# A nanobody against a VRR-NUC domain-containing protein

The surface this nanobody covers is mostly helical, with a few adjoining loop residues, and it mixes nonpolar side chains with charges of both signs. It belongs to a VRR-NUC domain-containing protein from Enterobacteriaceae.

Target sequence: MASVIARLEQDLAPSVHAKALTQLANKPELLKGNYEHWDQVRYFDFMHRKHREIYELLHATPNGGARSDKVGFDMKAEGQKKGYPDATLDAARGVYHGLRLELKFGKGRPTPEQLEWQQRLREQGYCYEIVVGWEMMVKMTLRYWLLEPGQSISTD

Starting nanobody: QVQLQESGGGLVQPGGSLRLSCAASGFKVSLVNMGWFRQAPGKEREFVAASYPVKDTTNYADSVKGRFTISTDNAKNTVYLQMNSLNSGDTAVYYCAADKRGSDDTRNLSNYQYWGQGTQVTVSS

In silico complex, binder last:
């Protein structure tokens, strides 16, 4: 009983994603130059609010950003690699072992490193998709989740 | 196997209310586009209402806006159509439908792969 009540209370509190979006609403200037970041926040906020079962198997790869040379070196020394997908869904569906998603905003295009990761992951049986905009990311996530055994993802 | 079973149809007076149910199996109703369509005698099947999980929105035909409400009970895996202020123009067979591909155009009946058998709603004085 107590753990159920605590879980319900946690579910009602604003998520870190919702808190970030509130900050954006209060300071719209935070959006400029960070459109892809904010789209990823919108994606995780939506999945947390509306698709919690899926959200519990989603994970974001730490993005680069303004960091000291020391921090950047340490992350690479610990094994971080350029171009790894922005988000992972660790659920096997259809013919795949999991979903990997790269989010782009506007006319953003994949880098050579991202394309190399796409090839590697597909060869290992992962579904890797590059999507434009957080709503398309939701659509791809739901399509993936609904795959029946033996099915492949349709990008149409 | 995917199955959709409508219920709740019947005879109702003008101005009355009725709630249709669509019990689904083989998928979670919260993850797919769920739609209600209707067909009056001698007419083509037409869109009534749909849910669109990608944006967490609903769409309604102009003729039913404000009177009809689509909703879900995820625990029962059931979709409802609450119909209020019914008039004779609402007389039809009502069909529940599902689009597992999540098409953006929720109004287009050709985007729905699964259909129920239909339930008759008759509005008469």
């Amino acid at each position: 009983m107590a753990s159920v009540i605590a879980r319900l209370e946690q579910d009602l509190a604003p998520s870190v994603h919702a808190k970030a979006l509130t900050q954006l609403a209060n300071k719209p200037e935070l959006l400029k130059g960070n459109y892809e970041h904010w789209d990823q926040v919108r994606y995780f906020d939506f999945m947390h609010r509306k698709h919690r079962e899926i959200y519990e198997l989603l994970h974001a790869t730490p993005n680069g950003g303004a960091r000291s040379d020391k921090v950047g070196f340490d992350m690479k020394a610990e094994g971080q690699k350029k171009g790894y997908p922005d988000a992972t869904l660790d659920a096997a569906r259809g013919v795949y072992h999991g979903l990997r998603l790269e989010l782009k905003f506007g006319k953003g295009r994949p880098t050579p490193e991202q394309l190399e990761w796409q090839q590697r992951l597909r060869e290992q049986g992962y579904c890797y998709e590059i999507v434009v905009g957080w709503e398309m990311m939701v659509k791809m996530t739901l399509r993936y989740w609904l795959l029946e055994p033996g099915q492949s993802i349709s990008t149409d | 196997q995917v199955q959709l079973q409508e219920s709740g149809g019947g005879l109702v007076q003008p101005g009355g209310s009725l709630r249709l149910s669509c019990a689904a199996s083989g998928f979670k109703v919260s993850l797919v586009n769920m739609g209600w369509f209707r067909q009056a005698p001698g007419k083509e099947r037409e869109f009534v209402a749909a849910s669109y999980p990608v944006k967490d929105t609903t769409n309604y035909a102009d003729s039913v806006k404000g009177r009809f409400t689509i909703s879900t009970d995820n625990a029962k895996n059931t979709v409802y159509l609450q119909m209020n202020s019914l008039n004779s123009g609402d007389t039809a067979v009502y069909y529940c439908a599902a689009d597992k591909r999540g098409s953006d155009d929720t109004r287009n009946l050709s985007n729905y792969q699964y259909w129920g058998q239909g339930t008759q709603v008759t509005v008469s004085s």

Numbering runs sequentially along each chain and follows no antibody scheme. Every structure and outcome here is a computer prediction, with no laboratory measurement behind it.

At the start, the binder's CDR1 pairs K28 with target E53 and rests L31 against target H51 and L146, with V32 also meeting L146. In CDR2, V54 lies against target E135, V138 and K139, while K55 and D56 form salt bridges to target E135 and K50. In CDR3, K100 pairs with target E148, D104 pairs with target K139, and R101 makes a backbone hydrogen bond to target R143.

Every change is made in the binder. Each mutant is built on, and compared with, the working design, meaning the best one so far.

## S30D + G102R

What happens when S30D + G102R adds charges to CDR1 and CDR3? The model predicts a large loss. Originally S30 grazes target H51 and G102 grazes target K139, but the mutant cannot be placed reliably on the target. An arginine near target K139 and R143 might be repelled, although the two changes cannot be judged separately.

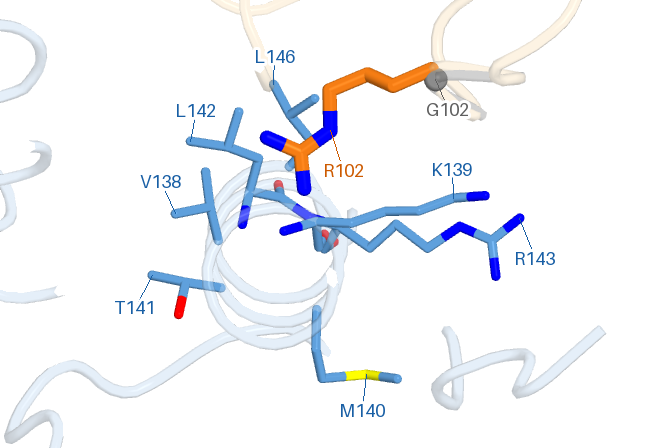
G102R overlaid on the starting pose near target K139, L142 and R143, with the old side chain gray, the new one orange and target residues blue. These views use one predicted model apiece and draw its polar contacts as dashes; the description keeps to bonds found in a majority of the models.

## L31M + G102Q

How does L31M + G102Q, again in CDR1 and CDR3, compare with the start? It outperforms it in silico and becomes the working design. Where L31 meets target H51 and L146, M31 reaches I54, W145 and L146, so the flexible methionine seems to suit this nonpolar patch. Q102 makes a backbone hydrogen bond to target K139, while binder V32 loses contact with L146. Either change, or both, could account for the gain.

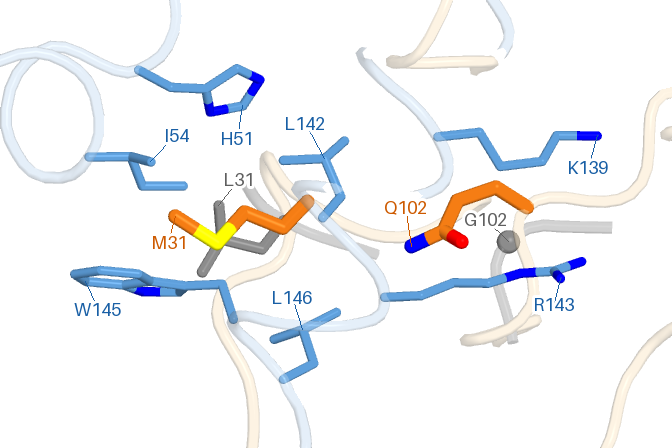
L31M + G102Q with target H51, I54, K139, W145 and L146.

## R101I

What does R101I do in CDR3? It leaves predicted binding about level and is not kept. The backbone hydrogen bond to target R143 survives, as it can without a particular side chain. In CDR2, K55 loses its salt bridge to target E135 and D56 its close fit against target K50, at no evident net cost.

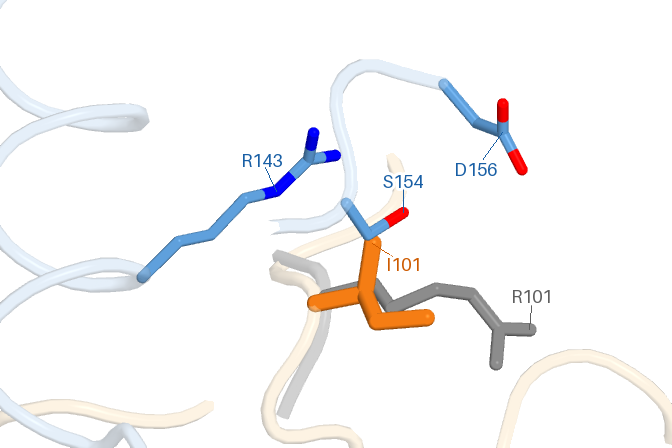
R101I beside target R143, S154 and D156.

## S103R + D104S

How does CDR3 respond to S103R + D104S? This mutant is far less likely to bind, by the model, which finds no trustworthy arrangement for the complex. S103 has no stable target contact to lose, but D104 supplies a salt bridge to target K139. Removing that acid while adding a base plausibly clashes with the positive charge of target K139 and R143.

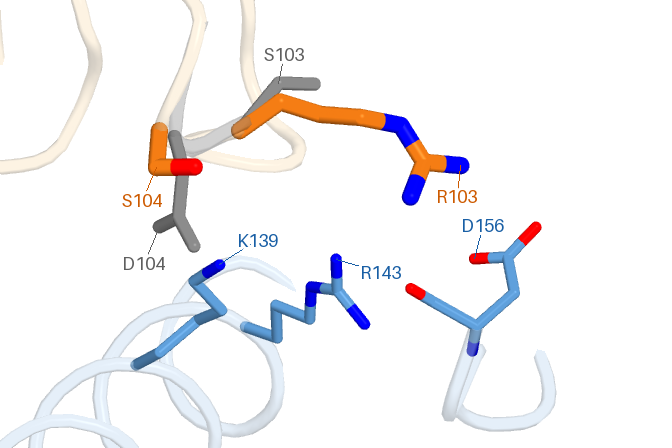
S103R + D104S overlaid on the working design's pose, with target K139, R143 and D156.

## M31W + K100F

What comes of placing aromatic rings in CDR1 and CDR3 with M31W + K100F? The mutant underperforms badly in silico, and its position on the target is uncertain. Tryptophan may be too bulky for the space M31 fills among target I54, W145 and L146. Phenylalanine also cannot replace the salt bridge from K100 to target E148, so either change could be responsible.

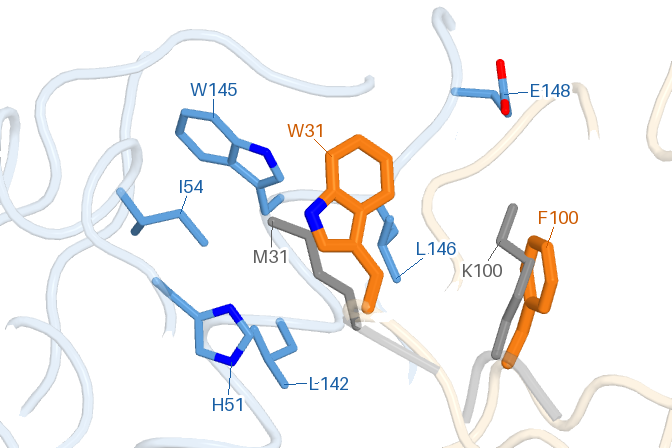
M31W + K100F overlaid on the working design's pose, with target I54, W145, L146 and E148.

## R101Y

How does R101Y fare in CDR3? It is predicted to impair binding. Tyrosine keeps the backbone hydrogen bond to target R143, just as isoleucine does, so the contacts do not explain the difference.

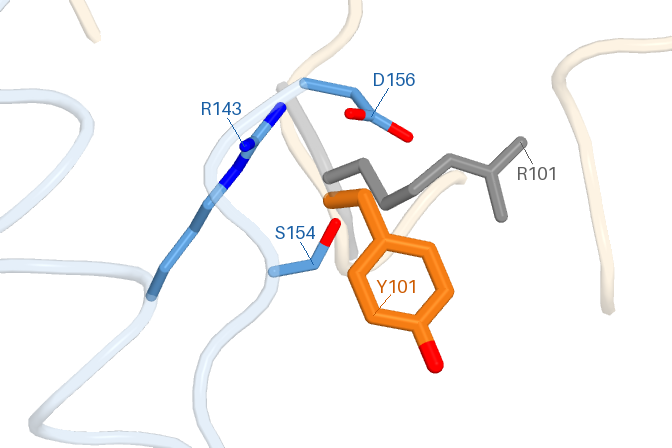
R101Y beside target R143, S154 and D156.

## G26N

What is the effect of G26N in CDR1? The prediction hardly moves, and the working design stays. Glycine and asparagine both only brush target E148, suggesting that this position lies at the fringe of the interface.

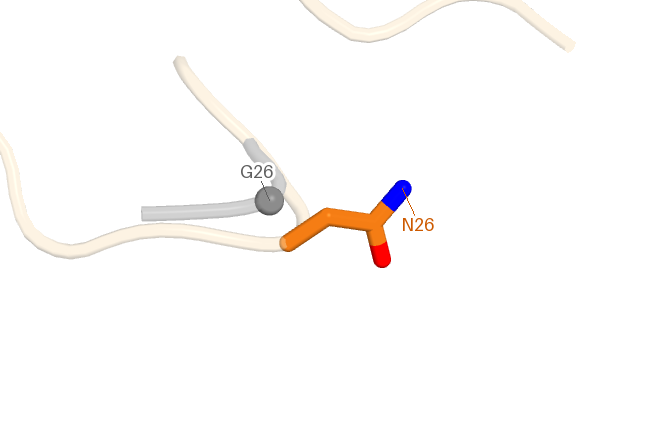
G26N, with no target residue near enough to be drawn.

## M31F

What happens with M31F alone in CDR1? The predicted loss is large, and the model no longer settles on a binding arrangement. Since nothing else changes, the result belongs to position 31. The patch formed by target I54, W145 and L146 accepts leucine or methionine, but apparently not a rigid ring, so shape seems to matter as well as hydrophobicity.

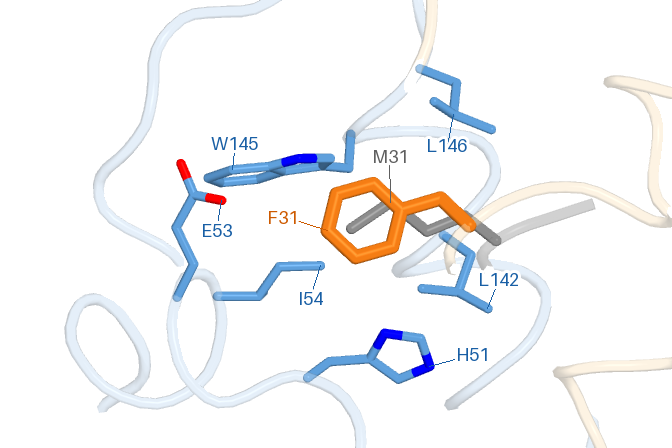
M31F with target H51, I54, W145 and L146.

## S30M

How does the neighboring change S30M compare? It is neutral in silico and is set aside. Serine grazes target H51, and the longer methionine also reaches target K50, but neither contact becomes substantial.

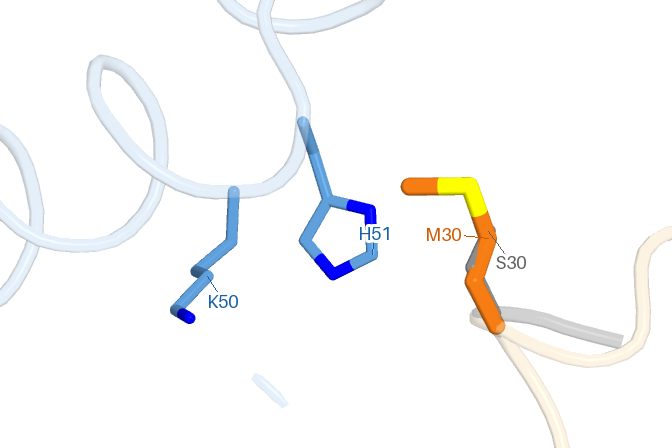
S30M near target K50 and H51.

## Q102F

What does Q102F bring to CDR3? It underperforms the working design in silico. Phenylalanine keeps the backbone hydrogen bond to target K139 and nestles against K139, L142, R143 and L146. However, binder R101 loses its backbone hydrogen bond to R143. The ring may displace the loop, at a cost that the extra contact does not repay.

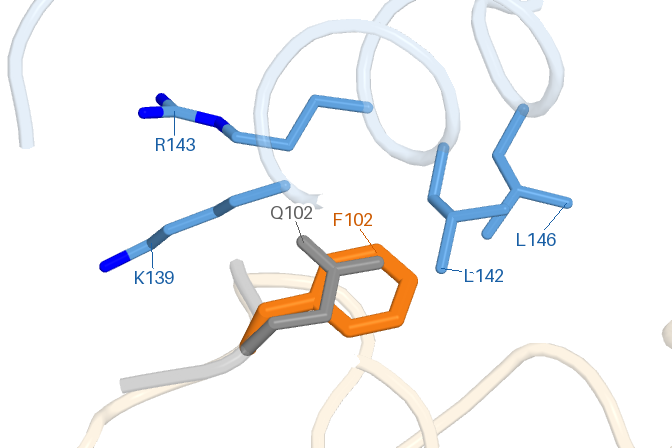
Q102F among target K139, L142, R143 and L146.

## F27W

What follows from enlarging a CDR1 ring with F27W? Predicted binding is essentially unchanged, so F27 stays. Either ring makes only glancing contact with target L146. Binder K100 now leans on L146 and R101 gains a salt bridge to target D156, but these additions bring no clear benefit.

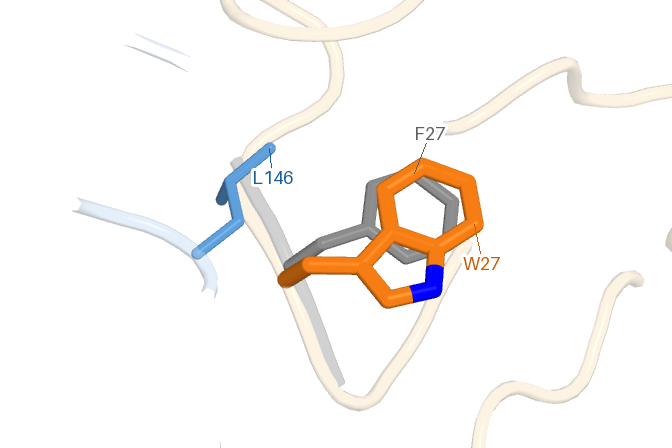
F27W near target L146.

## P53A

How does CDR2 respond to P53A? The model predicts a large gain, and this becomes the working design. Proline skims target F46, while alanine skims both F46 and L142, a difference too small to explain the result. Removing the proline ring may let the loop settle into a better shape.

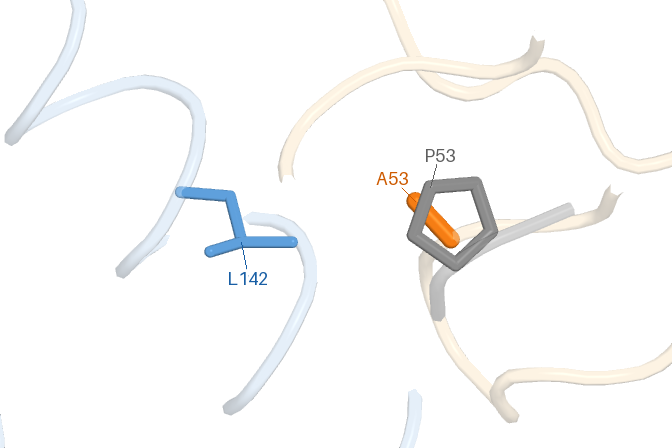
P53A near target L142.

## S30P

What does introducing a proline into CDR1 with S30P do? It makes binding less likely, by the model. The faint contact with target H51 remains, so the contacts offer no explanation. Because methionine is tolerated here, proline's backbone constraint next to binder M31 is a possible cause.

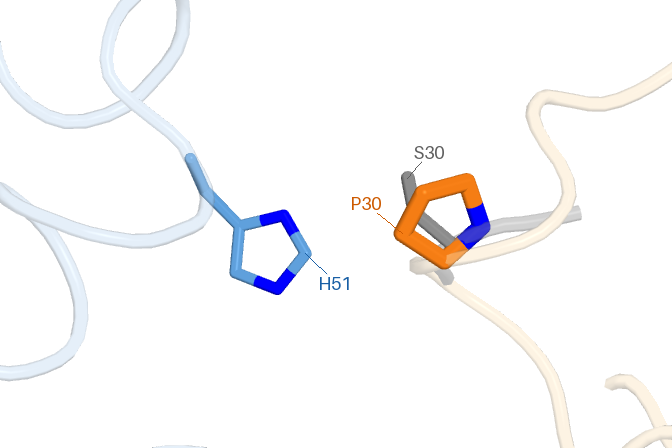
S30P near target H51.

## D56G + Q102G

What happens when D56G + Q102G trims side chains from CDR2 and CDR3? The pair is predicted to impair binding severely, leaving no dependable docked structure. In the working design, D56 lies against target F46 and K50 and forms a salt bridge with K50, while Q102 rests on target K139 and makes a backbone hydrogen bond to it. The starting design docks with G102, which casts suspicion on D56G without isolating it.

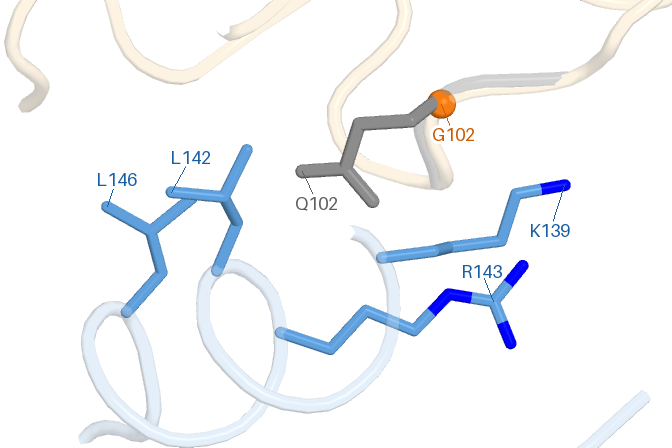
Q102G overlaid on the working design's pose, with target K139, L142, R143 and L146.

## D56Y

How does D56Y fare on its own in CDR2? It gives a predicted loss. Tyrosine still lies against target K50, but gives up the salt bridge and the contact with target F46. A short, negatively charged side chain appears to suit this spot better.

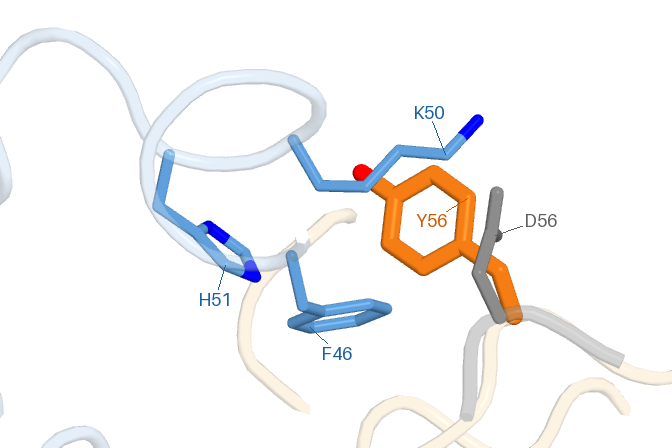
D56Y with target F46, K50 and H51.

## K55Y + R101L

What is the result of removing positive charges from CDR2 and CDR3 with K55Y + R101L? The pair is predicted to improve binding and becomes the working design. Y55 stays against target E135 without lysine's salt bridge, and binder D56 fits less closely against target K50.

By this stage R101 has a hydrogen bond to target S154 and a salt bridge to target D156, but also sits near the like charge of target R143. L101 gives up those side-chain bonds, keeps the backbone hydrogen bond and lies along R143. Relief of repulsion may help, but R101I was neutral earlier, and neither change is tested alone.

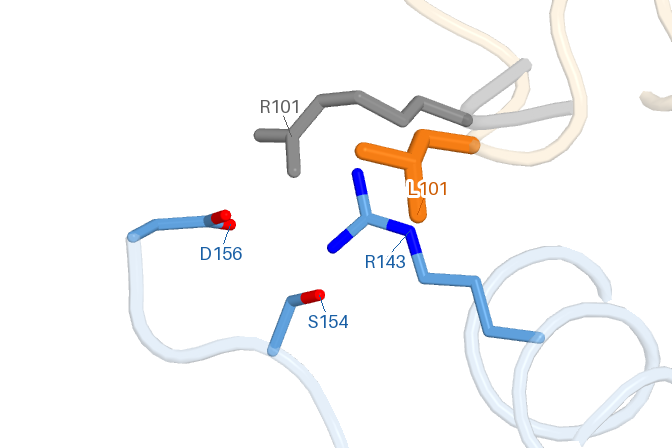
R101L beside target R143, S154 and D156.

## F27K

What does F27K do in CDR1? It underperforms by a wide margin in silico. Where phenylalanine only brushes target L146, lysine presses against it and forms a salt bridge with target E148. Binder V32 and L101 also gain contact with target L146 and L142, respectively.

In CDR3, however, L101 loses its backbone hydrogen bond to target R143, and Q102 loses both its bond to and its fit against target K139. Since tryptophan is tolerated at 27, an aromatic ring may support the loop arrangement that these contacts need.

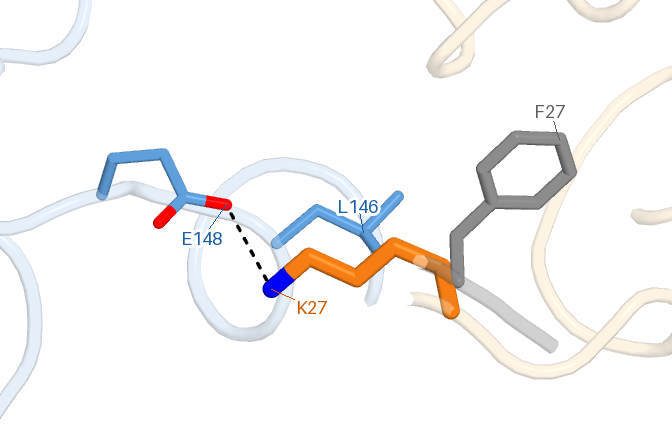
F27K near target L146 and E148.

## A53Y

How does A53Y compare in CDR2? It brings a large predicted loss. Unlike alanine, tyrosine presses on target F46, H51 and L142 and hydrogen-bonds to H51. Binder M31, Y52 and L101 gain contacts too, but M31 leaves target I54 and D56 loses its salt bridge to target K50. The ring probably pushes the binder out of its favored position, consistent with alanine also outperforming proline here.

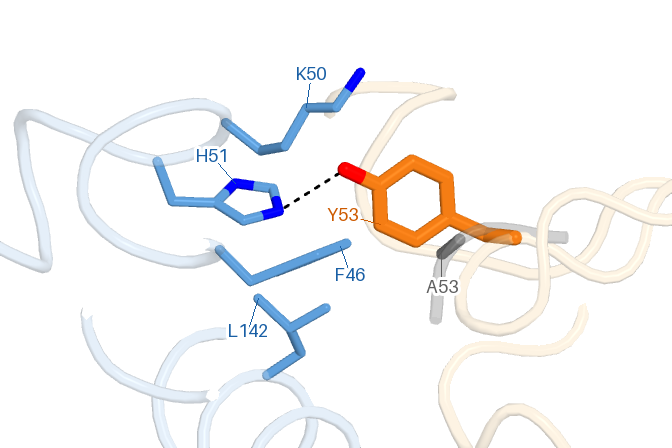
A53Y among target F46, K50, H51 and L142.

## The resulting design

The best design overall carries L31M + P53A + K55Y + R101L + G102Q. It far outperforms the start in silico, and its interface is modelled with confidence.

Final nanobody: QVQLQESGGGLVQPGGSLRLSCAASGFKVSMVNMGWFRQAPGKEREFVAASYAVYDTTNYADSVKGRFTISTDNAKNTVYLQMNSLNSGDTAVYYCAADKLQSDDTRNLSNYQYWGQGTQVTVSS

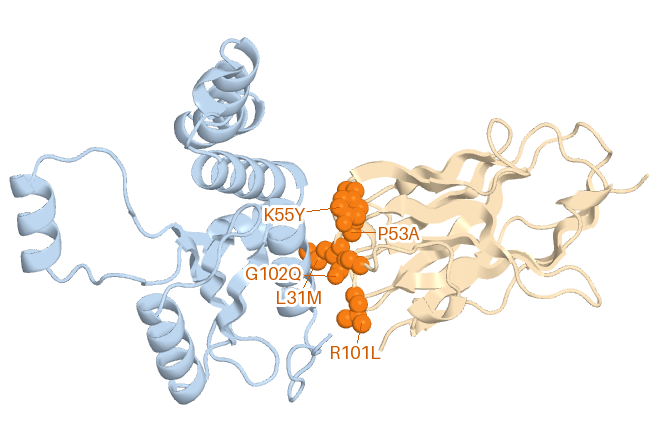
The whole final complex, with the target pale blue, the binder pale orange and side chains that differ from the start as orange spheres.

## What this target wants from a binder

The predictions favor a flexible nonpolar side chain at binder position 31, where methionine meets target I54, L142, W145 and L146. In CDR2, they favor a small residue at 53, with V54 against target E135, V138 and K139 and Y55 beside E135.

Around these contacts, the favored design matches charges, pairing binder K28, D56, K100 and D104 with target E53, K50, E148 and K139, respectively. Of these, only D56 is tested by a single change. In CDR3, L101 and Q102 hold backbone hydrogen bonds to target R143 and K139.

The predictions disfavor aromatic rings at 31, 53, 56, 101 and 102, proline at 30 or 53, and lysine in place of the ring at 27. Both mutants that add arginine at 102 or 103 also fare poorly, though each carries a second change. Added contacts are no guarantee of a predicted gain, especially when they cost the CDR3 backbone bonds or the salt bridge to target K50.